Biochemist: The target is pyridoxamine 5'-phosphate oxidase from Raineyella.

Target sequence: MGTEHMEELTPDACWQLLAQHEYGRLAYVLDGEVNIVPINHAVVDGQIAFETGQGSKLLGIDEQVTVAYEVDDITAEQGTSVVVRGFVVSLEGDEAKAAEQDVHPWIGTAKIETMAIVPSTVTGRRYTFPRD

Starting binder: PTLLEAIRSFMGATLEEIAEVTREVYRERRAGRVSDEDMRLFRRARRLAVHGEPEEFERFFEEIERAQ

Predicted structure:
């Protein structure tokens, strides 16, 4: 049978995938509209740190509203995806400096704010693709 | 709630429970009621609770307690 094999990831495997990648998709709701934007991230202190020129827009998100962040890794043999749900905070001082060391944006911006997603849940799935 | 109380609440806590405490800590931080030093201790405690071994978290907590 060549049907897909799917398994849920352990928390450790989720964090490993997040740490092995520096790019993902942040989803949020603002003014009743769903938004998805690419960000470069690093895993710092159990949070998803990132830099953005859109910090004032993201800080307008009600902290009671969950944002979602997705990272995936697709090869010929398997596909793995992790979704982090949580809320966004602004980082300052030593927090910001620590995060800035690890975040490597593909494109620099003129105005950068250092932020983090504080995770409430981290879930992941792995699909094993048929051989041949 | 004090820094020590917030950190103590991480013992045996789920990620979601840790996040709710973290939300309150960041709220207090924005209000100017959490120092840079306390925030550093909180971040390290949270990192150990989320990623570390339980023994590492417990040793760090005891270290903070002793320093009080």
């Amino acid at each position: 049978m060549g049907t897909e094999h799917m398994e849920e990831l352990t928390p450790d495997a989720c964090w490993q995938l997040l740490a092995q990648h520096e790019y993902g998709r942040l989803a949020y709701v603002l003014d009743g509209e769903v938004n998805i934007v690419p960000i470069n991230h690093a895993v710092v202190d159990g949070q998803i740190a990132f830099e953005t020129g859109q910090g004032s827009k993201l800080l307008g998100i009600d902290e009671q509203v969950t944002v979602a962040y997705e990272v995936d890794d697709i090869t010929a043999e398997q596909g793995t995806s992790v979704v982090v749900r949580g809320f966004v905070v602004s980082l300052e001082g030593d927090e910001a400096k620590a995060a800035e060391q690890d975040v490597h944006p593909w494109i620099g911006t003129a105005k950068i704010e250092t932020m983090a997603i504080v995770p409430s849940t981290v879930t992941g799935r792995r699909y094993t693709f048929p051989r041949d | 709630p004090t820094l020590l109380e917030a950190i103590r609440s991480f013992m045996g806590a789920t990620l979601e429970e840790i996040a709710e405490v973290t939300r309150e800590v960041y709220r207090e931080r924005r209000a100017g009621r959490v120092s840079d030093e306390d925030m550093r201790l909180f971040r390290r405690a949270r990192r150990l609770a989320v990623h570390g071994e339980p023994e590492e978290f417990e040793r760090f907590f005891e270290e903070i307690e002793r320093a009080q």

All structures and effects on binding here are computed predictions, not measurements.

The first step makes D36E and H51F in the binder's third helix. What do the original residues touch?

Structural biologist: D36 has no steady partner, while H51 rests against target W15 and G46. The pair ranks higher and becomes the parent sequence. F51 keeps both contacts and adds target V43, and E36 hydrogen-bonds to the backbone of target D94 despite their like charges. Either mutation could be responsible.

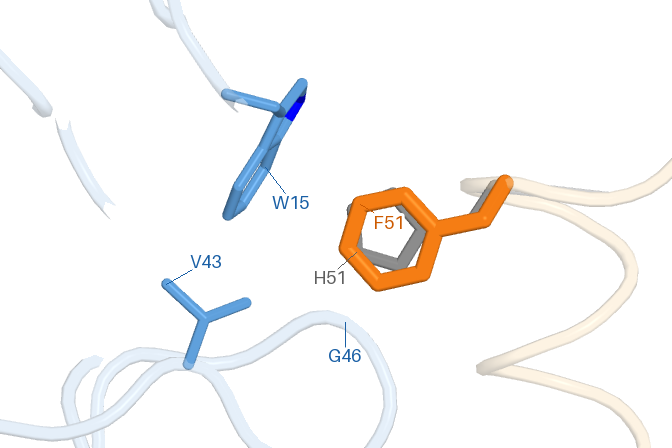
H51F beside target W15, V43 and G46, with the old side chain gray, the new one orange and target residues blue. Here and below, any dashes link polar atoms that lie close in one sampled model; the discussion ignores those that don't recur across predictions.

Biochemist: What about E16T and Y26H in the second helix?

Structural biologist: E16 shares a backbone hydrogen bond with target S120. Y26 lies against target V89, L91 and V118 and hydrogen-bonds to Q47 and E95. This variant ranks far lower, with no reliable placement on the target. Histidine may be too small and polar for that hydrophobic patch, though threonine could also disturb the helix.

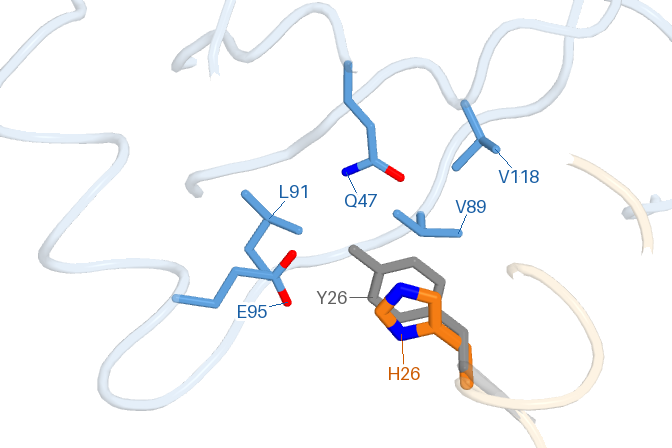
Y26H overlaid on the parent pose, with target Q47, V89, L91, E95 and V118.

Biochemist: And R23M with R46V?

Structural biologist: R23 touches target F87 and the E63 backbone. R46 hydrogen-bonds to target Q47 and the D45 backbone and forms a salt bridge with E95. Replacing both is expected to reduce affinity sharply. No convincing complex emerges, perhaps because neither hydrophobic replacement can supply those polar bonds.

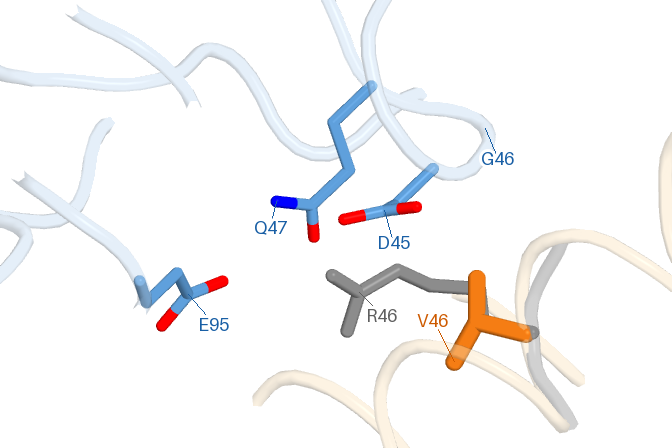
R46V overlaid on the parent pose, with target D45, G46, Q47 and E95.

Biochemist: What happens when F51H restores the histidine, alongside F57L?

Structural biologist: F51 contacts target W15, V43 and G46, while F57, in the fourth helix, has no lasting target contact. The result ranks higher and is the new parent sequence. H51 keeps W15 and G46, L57 stays off the target, and a few contacts disappear elsewhere, so the interface doesn't explain the gain.

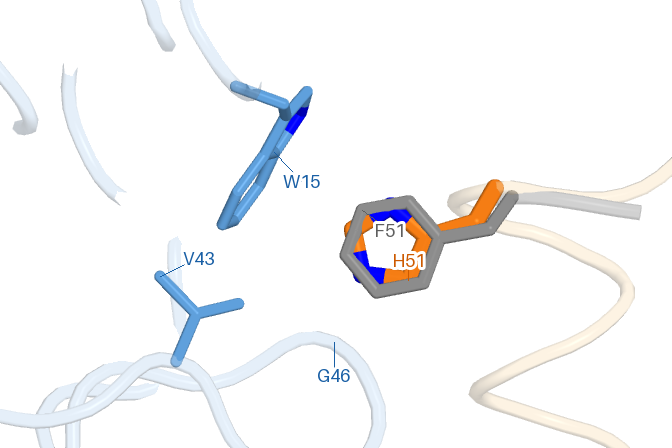
F51H beside target W15, V43 and G46.

Biochemist: How do T22F and R47L fare?

Structural biologist: T22 sits against target V118, and R47 forms a salt bridge with target D45. Together the mutations are expected to reduce affinity. F22 only grazes target F87 and V118, while L47 touches D45 without pairing with its charge. Poorer packing or the missing bridge could account for it.

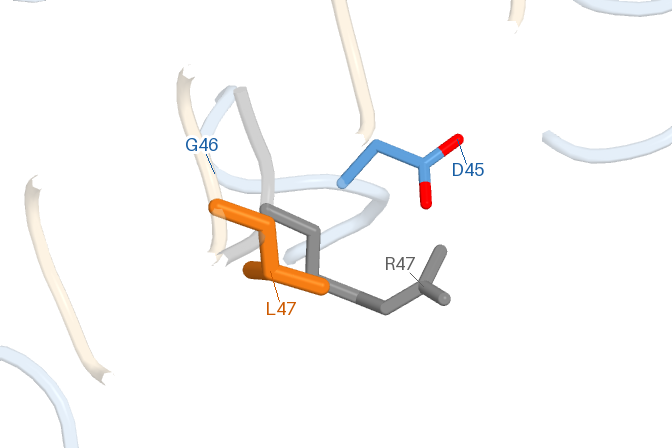
R47L beside target D45 and G46.

Biochemist: Suppose the third helix takes R43E and V50K.

Structural biologist: R43 pairs with target D45 and touches E95, and V50 leans on target W15 and G46. That step ranks far lower and yields no dependable binding position. Glutamate would face two acids, and lysine would put a charge at a hydrophobic contact, so both are plausible causes.

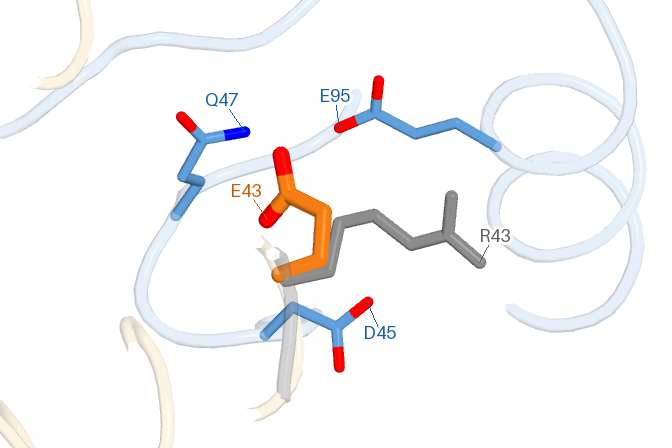
R43E overlaid on the parent pose, with target D45, Q47 and E95.

Biochemist: What comes of A19S with R44K?

Structural biologist: A19 nestles against target S120, whereas R44 has no regular partner. The variant ranks lower, even though S19 adds hydrogen bonds to target S120 and the P119 backbone. The contacts offer no clear reason, and this step cannot separate the two mutations.

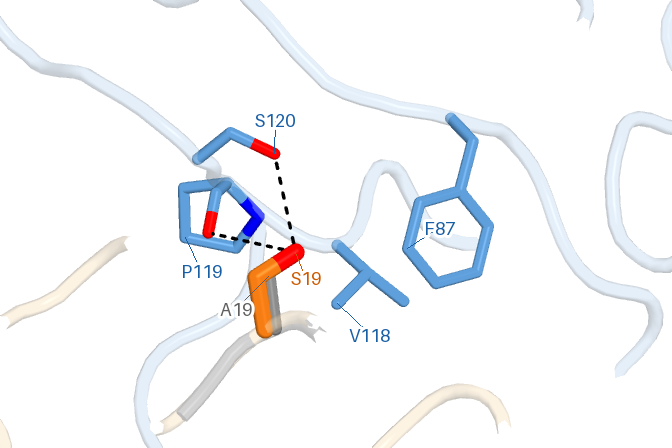
A19S among target F87, V118, P119 and S120.

Biochemist: And E16A with R47N?

Structural biologist: E16 makes its backbone bond to target S120, and R47 its salt bridge to target D45. This pair is expected to reduce affinity greatly. A16 preserves the backbone bond, while N47 touches D45 without the bridge. The lost positive charge is a likely contributor, although E16A may share the blame.

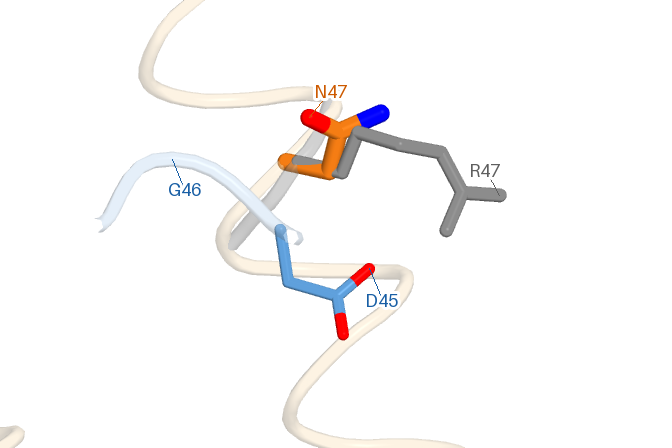
R47N beside target D45 and G46.

Biochemist: What does A19I do alone?

Structural biologist: It replaces the small methyl group facing target S120, and the design ranks far lower. The binder can no longer be placed reliably, which suggests that a bulky, branched side chain doesn't fit where its helix meets the target strand.

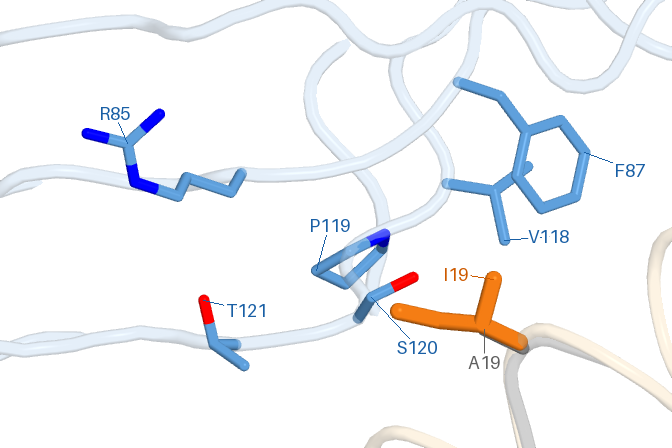
A19I overlaid on the parent pose, near target F87, V118, P119 and S120.

Biochemist: How about R30P with R40M?

Structural biologist: In the parent sequence, R30 forms a salt bridge with target D62, and R40 just brushes target D94. The combination ranks much lower, leaving the bound arrangement uncertain. Proline may disrupt the second helix, and both mutations remove positive charge near acidic residues.

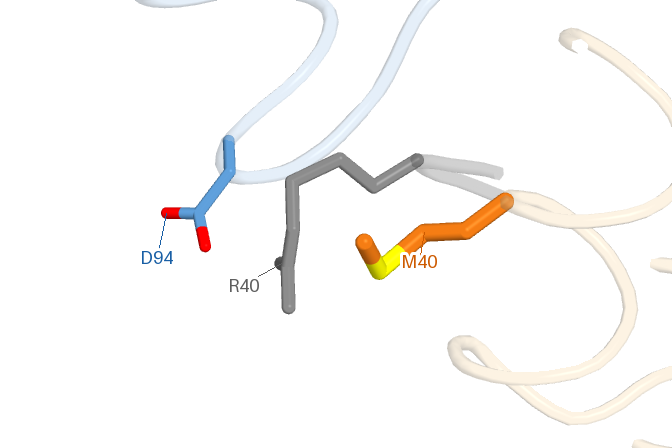
R40M beside target D94.

Biochemist: What follows from H51R and E65L?

Structural biologist: H51 lies against target W15 and G46, while E65, in the fourth helix, has no steady target contact. They are expected to reduce affinity substantially. R51 loses both partners and merely skims target D12, and L65 gains none. Losing a ring against the tryptophan seems the likelier cause, but it isn't isolated.

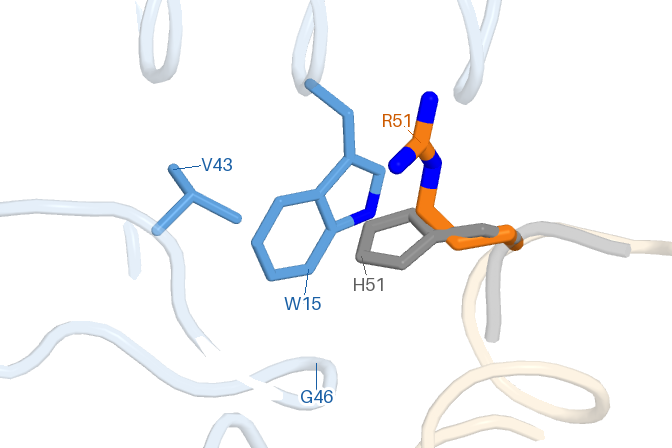
H51R with target W15, V43 and G46.

Biochemist: And E36H by itself?

Structural biologist: E36 rests against target D94, acid beside acid. With histidine, the design ranks far lower. H36 finds no stable partner, and binder L15 loses target V122 while binder Y26 loses Q47 and L91. Glutamate may help seat the whole binder despite the nearby like charge.

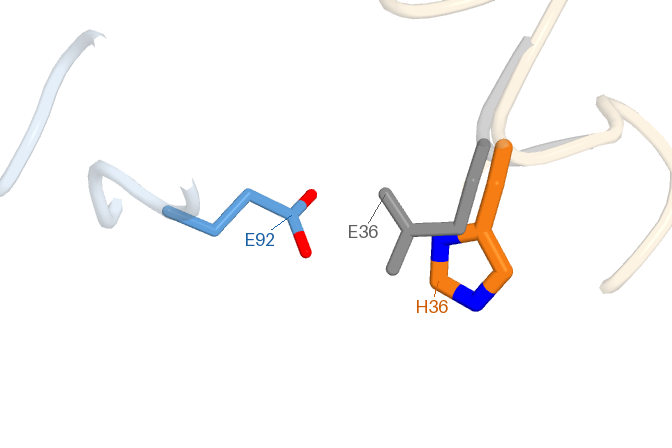
E36H near target E92, with the parent binder overlaid on the new pose.

Biochemist: Where does R46H land?

Structural biologist: R46 bonds to target Q47, E95 and the D45 backbone. The mutation is expected to enhance affinity and joins the parent sequence. H46 keeps the D45 backbone bond and fits against target G46 and Q47. Binder R29 now pairs with E95, and binder R43 bonds to Q47, although binder Y26 loses E95. A compact polar ring may suit this loop while the arginines take over its former bonds.

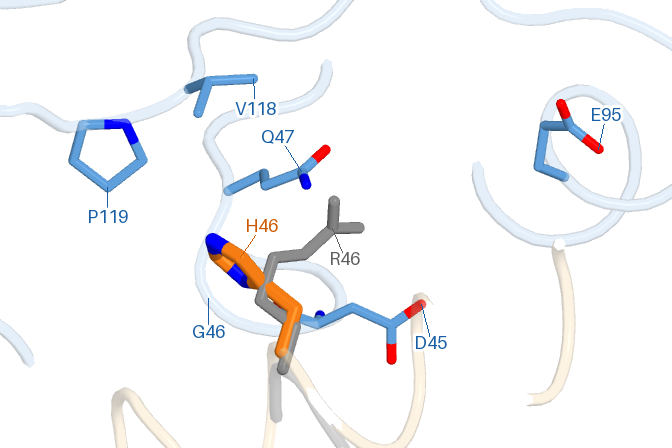
R46H among target D45, G46, Q47 and E95.

Biochemist: What if E36R reverses that position's charge?

Structural biologist: E36 now hydrogen-bonds to the backbone of target D94. Arginine ranks lower, making only glancing contact with target G93 and D94, and binder Y26 again loses L91. An opposite charge apparently offers little when it doesn't settle into a salt bridge.

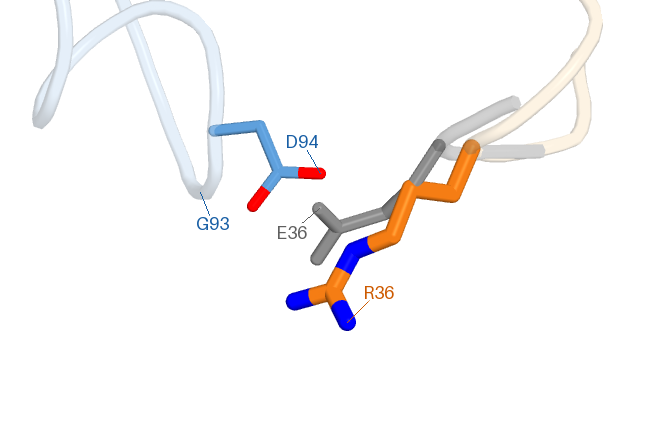
E36R beside target G93 and D94.

Biochemist: And R40K?

Structural biologist: R40 forms a salt bridge with target D94 in this parent sequence. Predicted affinity is essentially unchanged, so arginine stays. K40 makes the same bridge, suggesting that either positive side chain serves.

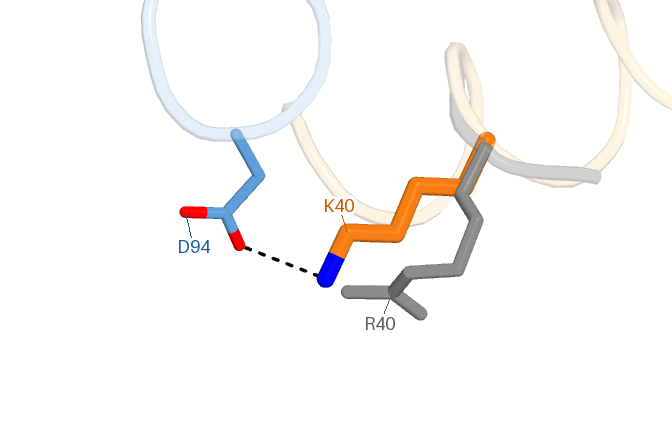
R40K beside target D94.

Biochemist: What does R47L do without T22F?

Structural biologist: R47 still lies against target D45 and pairs with its charge. Alone, the mutation is expected to reduce affinity. Leucine keeps the contact but not the salt bridge, and binder H51 loses its bond to the target G46 backbone. Along with the asparagine variant, this points to a preference for positive charge here.

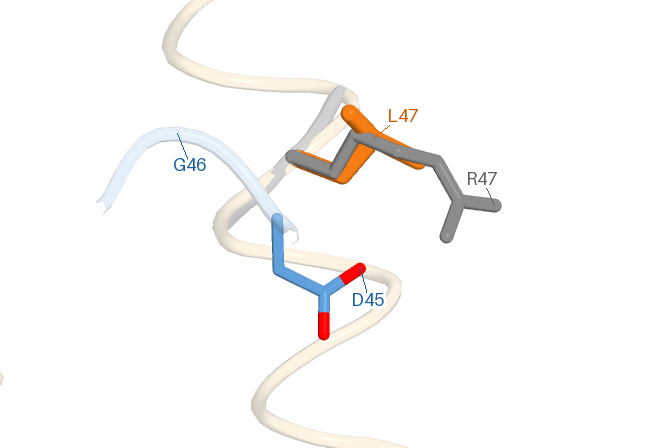
R47L next to target D45 and G46.

Biochemist: How does A19S do when paired with R30V?

Structural biologist: A19 contacts target S120, and R30 now only brushes target I61, E63 and E92. The variant ranks about level, so the parent sequence stands. S19 hydrogen-bonds to S120, and V30 grazes I61. Serine seems tolerable here, so the earlier drop may involve R44K, unless R30V is masking a cost.

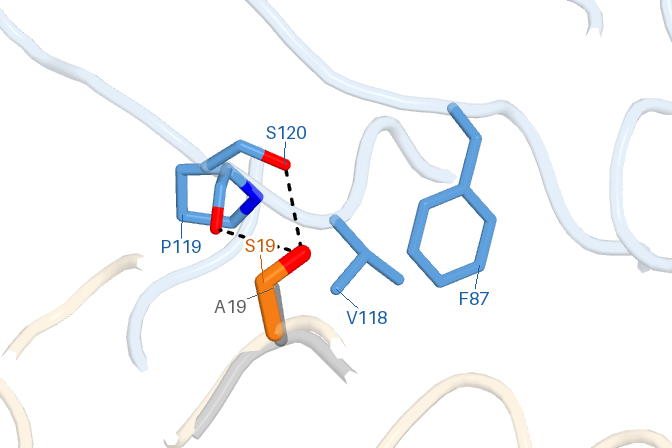
A19S with target F87, V118, P119 and S120.

Biochemist: Which design ranks highest overall?

Structural biologist: The one carrying D36E, R46H and F57L, which ranks far higher than the start and has a confidently predicted interface.

Its sequence is: PTLLEAIRSFMGATLEEIAEVTREVYRERRAGRVSEEDMRLFRRAHRLAVHGEPEELERFFEEIERAQ

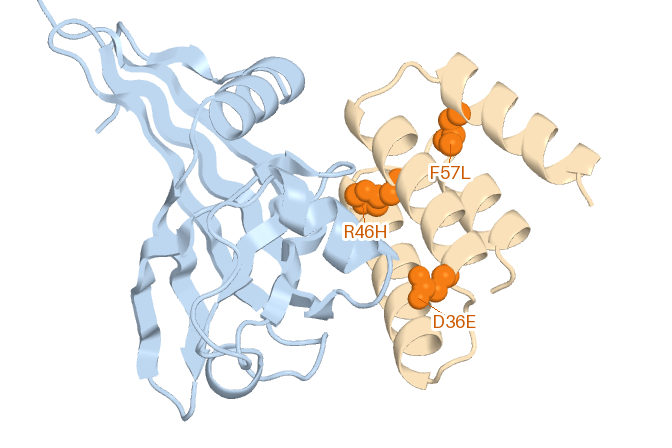
The whole final complex, with the target pale blue, the binder pale orange and side chains that differ from the start as orange spheres.

Biochemist: So what does this target want from a binder?

Structural biologist: The predictions favor two helices sharing the work. On the binder's second helix, L15, A19, T22 and Y26 cover the target strands around V89, L91 and V118 to V122, while the E16 backbone bonds to S120. Position 19 does best small, and tyrosine appears to suit 26, though it is only replaced as part of a pair.

Around that patch, they favor positive side chains facing the target's acids: binder R43 and R47 at D45, arginine or lysine at 40 for D94, and, judging from contacts alone, R27 at E63 and R29 at E95. Charge matching has limits, since histidine outranks arginine at binder position 46, and glutamate outranks both at 36. Binder V50 and a ring at 51 cover target W15.

The clearest things to avoid are bulk at 19, a neutral residue at 47, and histidine or arginine at 36. Paired mutations also argue, less directly, against proline at 30, an acid at 43, valine at 46 and long positive side chains beside target W15.